A loop tyrosine marked one end of the binding site on the target, a DUF2513 domain-containing protein from Alphaproteobacteria. From that ring the site ran mostly across loops, mixing aliphatic side chains with small polar and acidic ones. The starting design was a 71-residue minibinder that faced it with two helices.

Target sequence: MKRDDDLIRCLLLKMEESEYSDYVCSLTIGSEPEEEREYFHLQLLSDAGYVLETGHHSGVFRLTNQGYDYLNTIRDGEIWNKTKVAAKGVGGGTFEIIKDIATAYIKAELKLRLGLDL

Starting binder: SKAAQKAEIARLRAMLKTLVAIIQSLFAQLKERRAAGKDDDPESKEKRAQLKFNIEVYRQTRSRNREVVNA

Here is the predicted structure of the unmutated complex.
């Protein structure tokens, strides 16, 4: 199953929007691969330290501080669209590469609007 | 047996789908009540307790399903 970075951004936004820290995965283990797609991406986020699965194979996750920080770089829709295009142009990217690209666009926007040179 | 394993997996998956529906309904109800300014009333407190309980049942049921699938 290929990583879908739009789904990852969507999951992080959903978890942040919730008033409650627990996010309950909607699909079960042993389903067809497409039905396990959400859990697969939550596990990838857990591997990166962006979410934490609370319990052994529980299907219940919380957003970590590192996950909040990653989301902050890609939250803006315009930044995210530019970041996706740039990442595709280099054959895709790791979470670190995506974060670096998004940060570069944020810095360019700050320079343009506020004259900051970061 | 294989047939018994498949039947147990199907049962656990059905339970998990039901639990998700209950949990999502409780999230929606609590969100609506908070928007109406009802956070400290007995009904909101009961719904939060039900949410916590159903999430814990979900955790245990999902863990059990993993064990049966991997057996």
């Amino acid at each position: 199953m290929k990583r879908d970075d739009d789904l990852i951004r969507c999951l992080l936004l959903k978890m942040e929007e919730s008033e409650y820290s627990d996010y309950v995965c909607s699909l079960t283990i042993g389903s067809e691969p497409e039905e396990e797609r959400e859990y697969f991406h939550l596990q990838l986020l857990s591997d990166a330290g962006y979410v934490l699965e609370t319990g052994h194979h529980s299907g219940v996750f919380r957003l970590t501080n590192q996950g909040y920080d990653y989301l902050n770089t890609i939250r803006d829709g315009e930044i995210w669209n530019k970041t996706k295009v740039a990442a595709k142009g280099v054959g895709g990217g790791t979470f670190e590469i995506i974060k670096d690209i998004a940060t570069a666009y944020i810095k360019a926007e700050l320079k343009l609007r506020l004259g900051l040179d970061l | 047996s294989k047939a018994a394993q498949k039947a147990e997996i199907a049962r656990l998956r059905a339970m998990l789908k039901t639990l998700v529906a209950i949990i999502q309904s409780l999230f929606a109800q609590l969100k609506e009540r908070r928007a109406a300014g009802k956070d400290d009333d007995p009904e909101s407190k009961e719904k939060r307790a039900q949410l916590k309980f159903n999430i814990e049942v979900y955790r245990q049921t999902r863990s059990r399903n993993r064990e049966v699938v991997n057996a």

All structures and binding changes here were computed predictions, and none was measured at the bench.

At the start, binder helix 1 ran past target T28, S26, V24 and Y20, flanked by salt bridges from binder R13 to target E35 and from binder R34 to target E19. Helix 2 covered the target loop from T54 to V60. Each variant was built on the baseline, the best design so far, and compared with it.

Variant 1 combined F27->W in helix 1 with I55->S in helix 2. Binder F27 had rested against target Y20, and I55 against target V24 and V60. The predicted affinity declined from the baseline. No reliable pose emerged, so new contacts could not be assigned. The larger ring may have fitted poorly, or serine may have left the target valines uncovered.

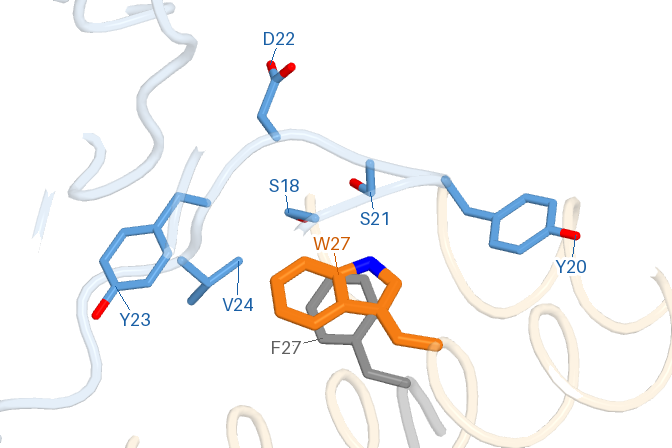
F27->W is shown near target Y20, S21 and D22, with the old side chain gray, the new one orange and target residues blue. Only one of the repeated predictions is pictured each time, with dashes for its possible hydrogen bonds; the text goes by what most predictions agree on, which may be fewer bonds.

Variant 2 made two substitutions in helix 1, L16->Y and I23->N, where the old residues had touched target T28 and V24, respectively. When introduced into this binder, the pair was predicted to impair binding. The binder's placement became uncertain. A polar amide is a poor partner for valine, which offered one explanation, though tyrosine's bulk could also have contributed.

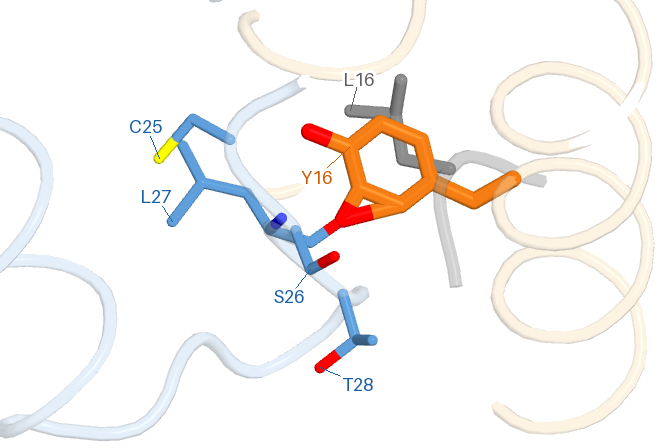
L16->Y is shown beside target S26, L27 and T28.

Variant 3 paired L16->Y with R62->Y. Binder L16 had lain on target T28, while R62, in helix 2, had hydrogen-bonded to the backbone of target L27 and contacted target I29, Y39, S58 and G59. As a result of these substitutions, computed affinity decreased. The complex was too uncertain to read. Tyrosine perhaps gave up arginine's backbone bond without enough packing in return, but neither substitution was tested alone.

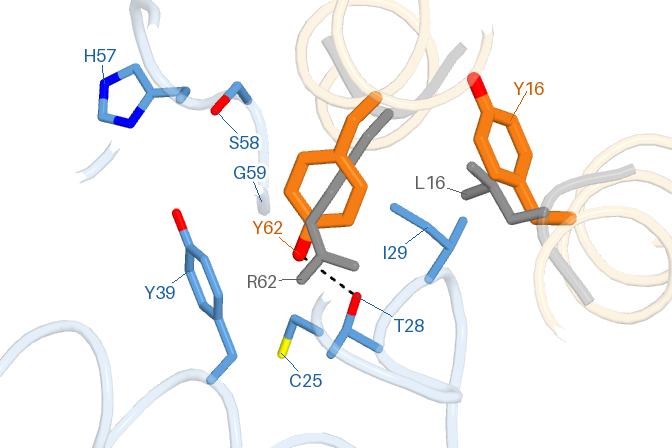
R62->Y and L16->Y are shown with target T28, I29, Y39 and S58.

Variant 4 changed neighbors in helix 2, Y58->V and R59->F. Binder Y58 had covered target V24, G59 and V60 and hydrogen-bonded to the target C25 backbone. Binder R59 had formed a salt bridge with target D22, hydrogen bonds with target T54, and packing against target T54, S58 and V60. In the model, the change seemed to hurt. No dependable binding geometry remained, plausibly because neither new side chain could supply those polar bonds.

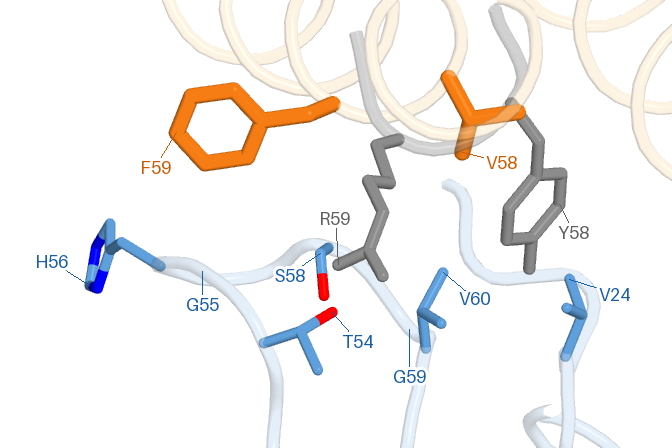
R59->F and Y58->V are shown with target V24, T54, S58 and V60.

Variant 5 carried F27->K and Y58->T, replacing the binder rings that had met target Y20 and the patch around target V24 and V60. With these substitutions, the modelled complex seemed more loosely bound. Its arrangement was unresolved, but a flexible charged chain and a short threonine were unlikely to replace the flat surfaces removed.

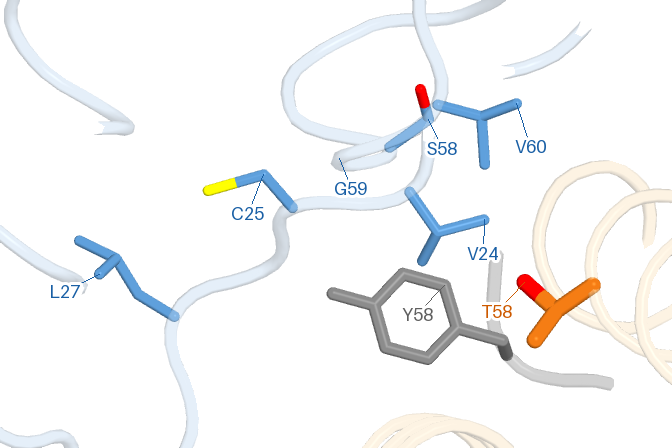
Y58->T is shown near target V24, C25, G59 and V60.

Variant 6 joined F27->K to R62->F, altering the binder's contact with target Y20 and its hydrogen bond to the target L27 backbone. The computed verdict was that the pair seemed to hurt binding. There was no trustworthy pose to show which substitution was responsible, and the starting design remained the baseline.

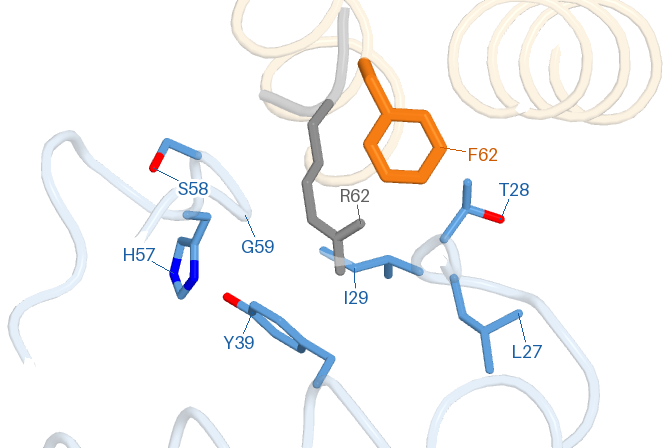
R62->F is shown near target L27, I29 and Y39, with the variant laid onto the earlier design's pose.

Variant 7 introduced V20->Y in helix 1 and N65->L in helix 2. Binder V20 had touched target S26, and N65 had only grazed target I29. Predicted affinity showed a large improvement over the baseline. The new binder Y20 spread across target V24, C25 and S26, and L65 settled against target I29, although binder R13 lost its salt bridge to target E35. Broader nonpolar coverage probably outweighed that loss, with each substitution's share unknown. Both were carried forward.

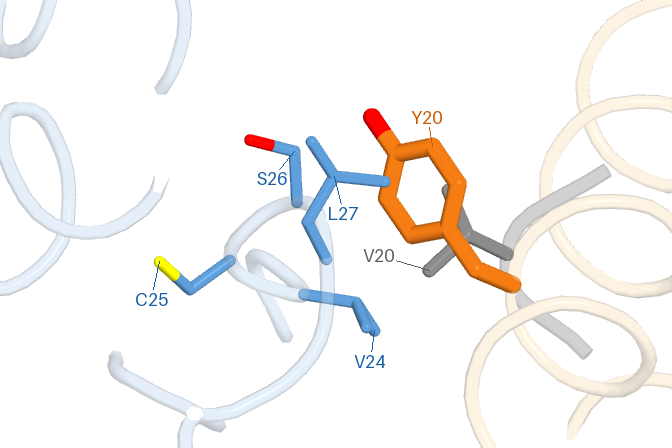
Binder V20->Y is shown against target V24, C25, S26 and L27.

Variant 8 made the single substitution R48->K, at a helix 2 position in marginal contact with target Y20. When introduced into this binder, it had no appreciable effect on predicted binding. Lysine was just as peripheral and kept the positive charge, which likely explained the indifference. The baseline kept R48.

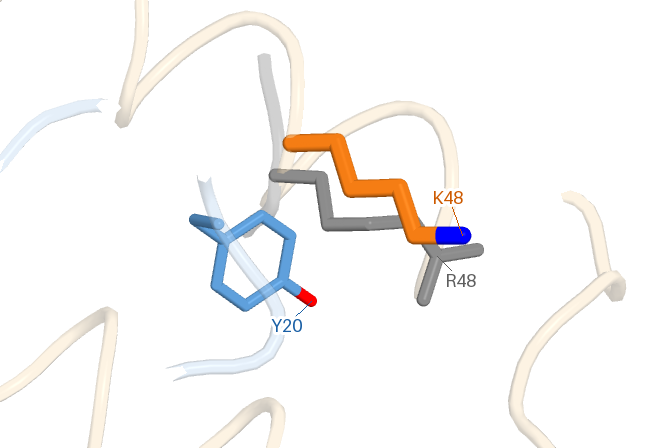
R48->K is shown near target Y20.

Variant 9 tested F27->H alone, at the binder ring lying against target Y20. As a result, expected affinity decreased. Histidine hydrogen-bonded to target S21 but no longer packed against the tyrosine, and binder Y58 lost contact with target G59. The new polar bond apparently did not repay the lost packing, and F27 stayed.

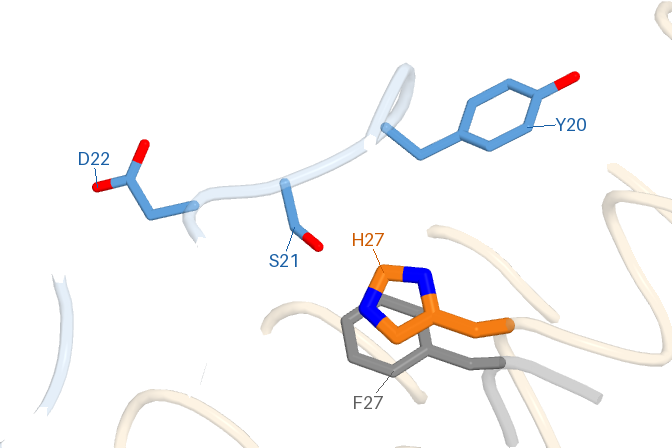
F27->H is shown with target Y20, S21 and D22.

Variant 10 combined R59->T and R62->N. Binder R59 had engaged target D22, T54, S58 and V60, while R62 had bonded to the target L27 backbone and touched target S58 and G59. The change seemed to hurt in the prediction. Binder T59 retained only target S58, and N62 packed and hydrogen-bonded with target T28 and S58. Binder R13 also lost a hydrogen bond to the target I29 backbone. The shorter side chains probably could not span the distances the arginines had, and neither was kept.

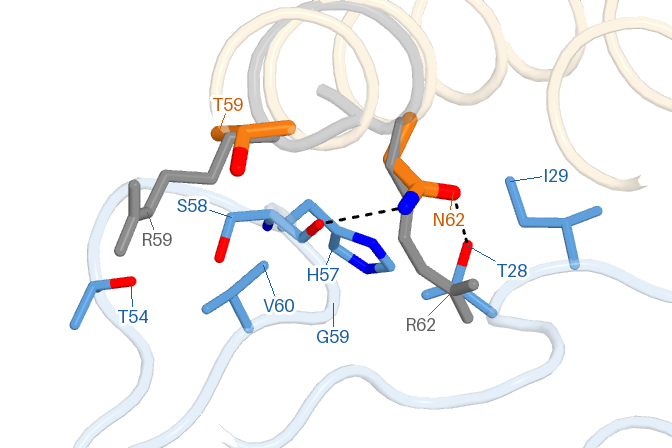
R62->N and R59->T are shown among target T28, T54, S58 and V60.

Variant 11 introduced Y58->H and R59->P, where the binder had held target V24, C25, G59 and V60 through the tyrosine and target D22 and T54, among others, through the arginine. The computed verdict was that the pair seemed to hurt binding severely. No credible pose was obtained. Beyond removing the salt bridge, proline lacks the backbone amide hydrogen that a helix uses, so it may have distorted helix 2. Its effect could not be separated from that of histidine.

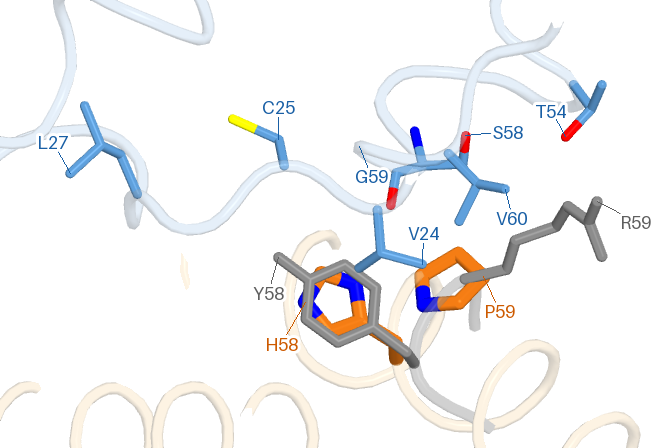
Y58->H and R59->P are shown with target V24, C25, T54 and V60.

Variant 12 carried R62->W and R66->Y, a turn apart on helix 2. Binder R62 had contacted the target L27 backbone, S58 and G59, and R66 had leaned on target I29 and H57. With these substitutions, the modelled complex seemed more tightly bound. Binder W62 lay against target C25, L27, T28, Y39, S58 and G59, while Y66 kept its predecessor's partners. Elsewhere, binder R13 gained a hydrogen bond to target T28 and recovered its bridge to target E35, and binder Y58 lost packing with target G59 and V60.

The broad indole probably filled the space between the target loops well enough to offset the lost backbone bond. Tyrosine and phenylalanine here had appeared in poorer variants, but with other substitutions and an earlier baseline, so ring size was not established as the cause. Both W62 and Y66 entered the baseline.

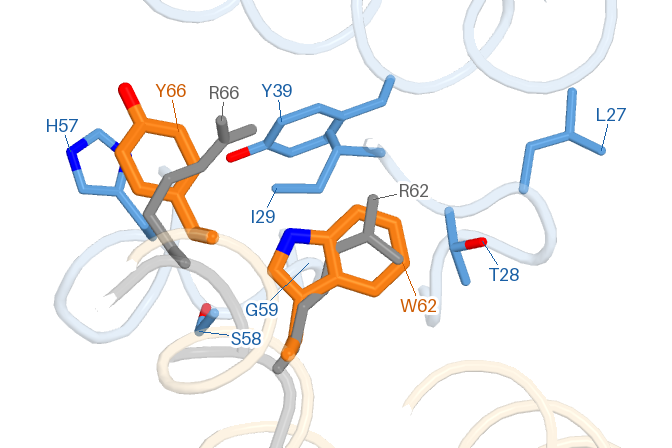
R62->W and R66->Y are shown among target L27, I29, Y39 and H57.

Variant 13 made L30->G in helix 1, removing a side chain that had rested on target Y20. Predicted affinity improved over the baseline. Glycine scarcely reached the tyrosine, but the backbone of binder F27 now hydrogen-bonded to it, as did binder R34. Binder R59 gained packing with target T54, while binder Y20 lost target C25 and binder I55 lost target V24. Glycine usually costs helix stability, but removing the leucine may have let the target tyrosine settle nearer the helix. The substitution was retained.

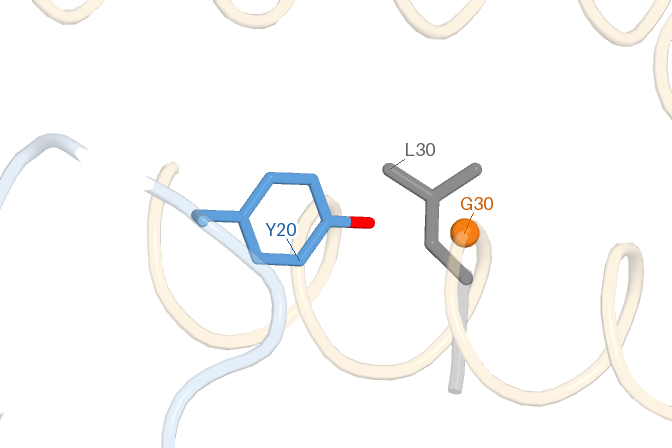
L30->G is shown beside target Y20.

Variant 14 paired R13->N with K31->N in helix 1. Binder R13 had hydrogen-bonded to target T28 and the I29 backbone, touched target S31 and bridged to target E35. Binder K31 had only brushed target E19 and Y20. When introduced into this binder, the pair improved predicted binding. Binder N13 kept the hydrogen bonds and the packing against target T28, and N31 stayed peripheral. Binder Y20 regained target C25, while the salt bridges to target E35 and E19 both disappeared. A shorter amide may have made the same bonds at less cost in flexibility, though the contacts did not clearly explain the gain. Both substitutions went forward.

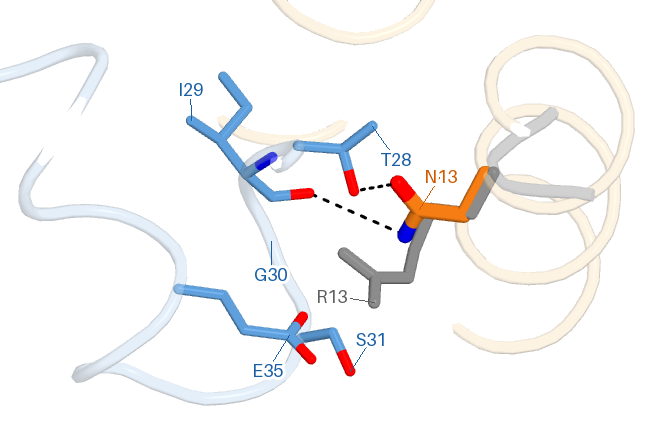
R13->N is shown with target T28, I29, S31 and E35.

Variant 15 made Y20->F and L65->W in the binder, where the tyrosine had covered target V24, C25 and S26 and the leucine had met target I29. As a result, computed affinity decreased. Binder F20 lost target C25, while W65 added target L27. Farther along helix 1, binder I9 lost target G30, and target T28 lost both its hydrogen bond with binder N13 and its packing with binder L16. The missing hydroxyl or the bulkier indole may have shifted that helix. The baseline was unchanged.

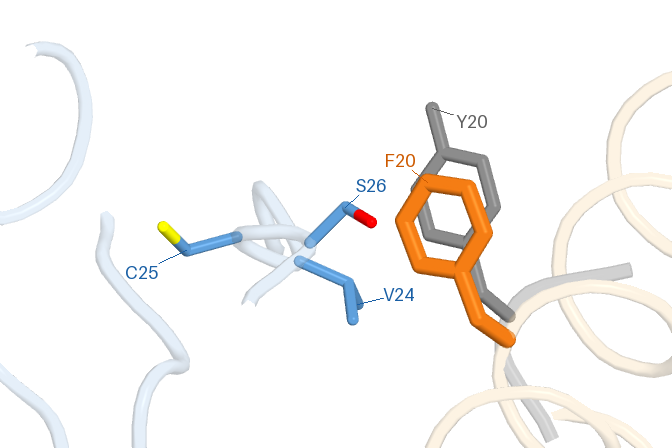
Binder Y20->F is shown against target V24, C25 and S26.

Variant 16 combined F27->M and R34->Y. Binder F27 had held target Y20 through packing and a backbone hydrogen bond, and R34 had touched target E19. In the model, the change seemed to do little either way. Methionine preserved both interactions with the tyrosine, whereas binder Y34 found no consistent partner. This suggested that a flexible nonpolar chain could stand in for the ring and that position 34 contributed little. Neither substitution was adopted.

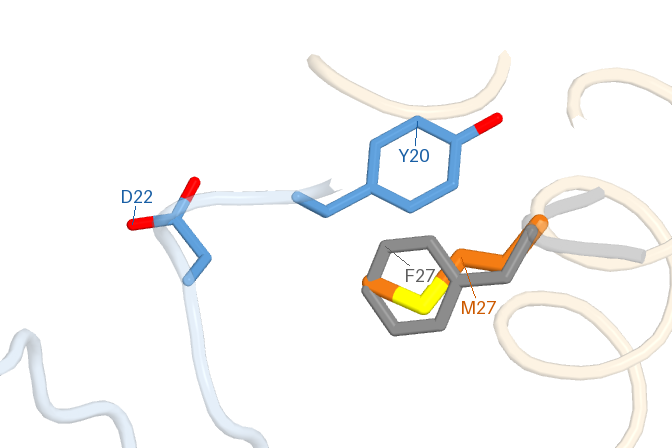
F27->M is shown near target Y20 and D22.

The best design overall was variant 14, carrying R13->N, V20->Y, L30->G, K31->N, R62->W, N65->L and R66->Y. Its modelled interface was confident, and its predicted binding was far better than that of the start.

Final binder: SKAAQKAEIARLNAMLKTLYAIIQSLFAQGNERRAAGKDDDPESKEKRAQLKFNIEVYRQTWSRLYEVVNA

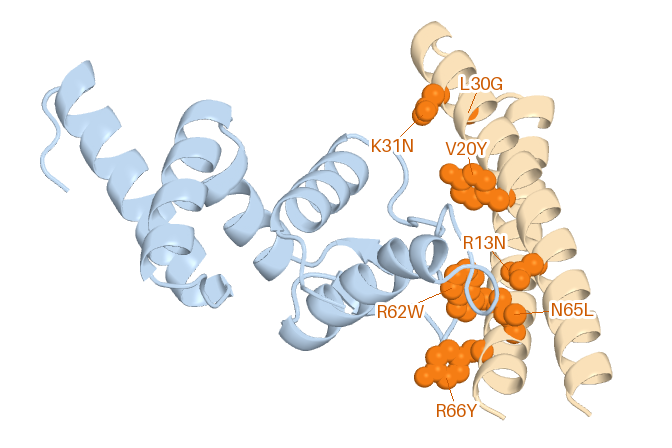
The whole final complex is shown with the target pale blue, the binder pale orange and side chains that differ from the start as orange spheres.

On helix 2, the predictions favored broad packing beside precise polar contacts. Binder W62 lay between the target loops, with L65 and Y66 around target I29. Binder Y58 bonded to the target C25 backbone, and the long, charged R59 reached target D22 and T54. Every variant that replaced Y58 or R59 fared worse, although all of these helix 2 preferences came from paired substitutions.

On helix 1, the predictions favored tyrosine at position 20 across target V24 to S26 and a compact hydrogen-bonding residue at 13, with aliphatic L16 and I23 left in place. Target Y20 was best served by a nonpolar partner at binder position 27, phenylalanine or apparently methionine, and by the room that glycine left at 30. The changes to avoid were polar or charged residues at 27 and, on the less direct evidence of pairs, polar residues at 23 or 55, short side chains or proline at 59, and phenylalanine at 20 together with tryptophan at 65.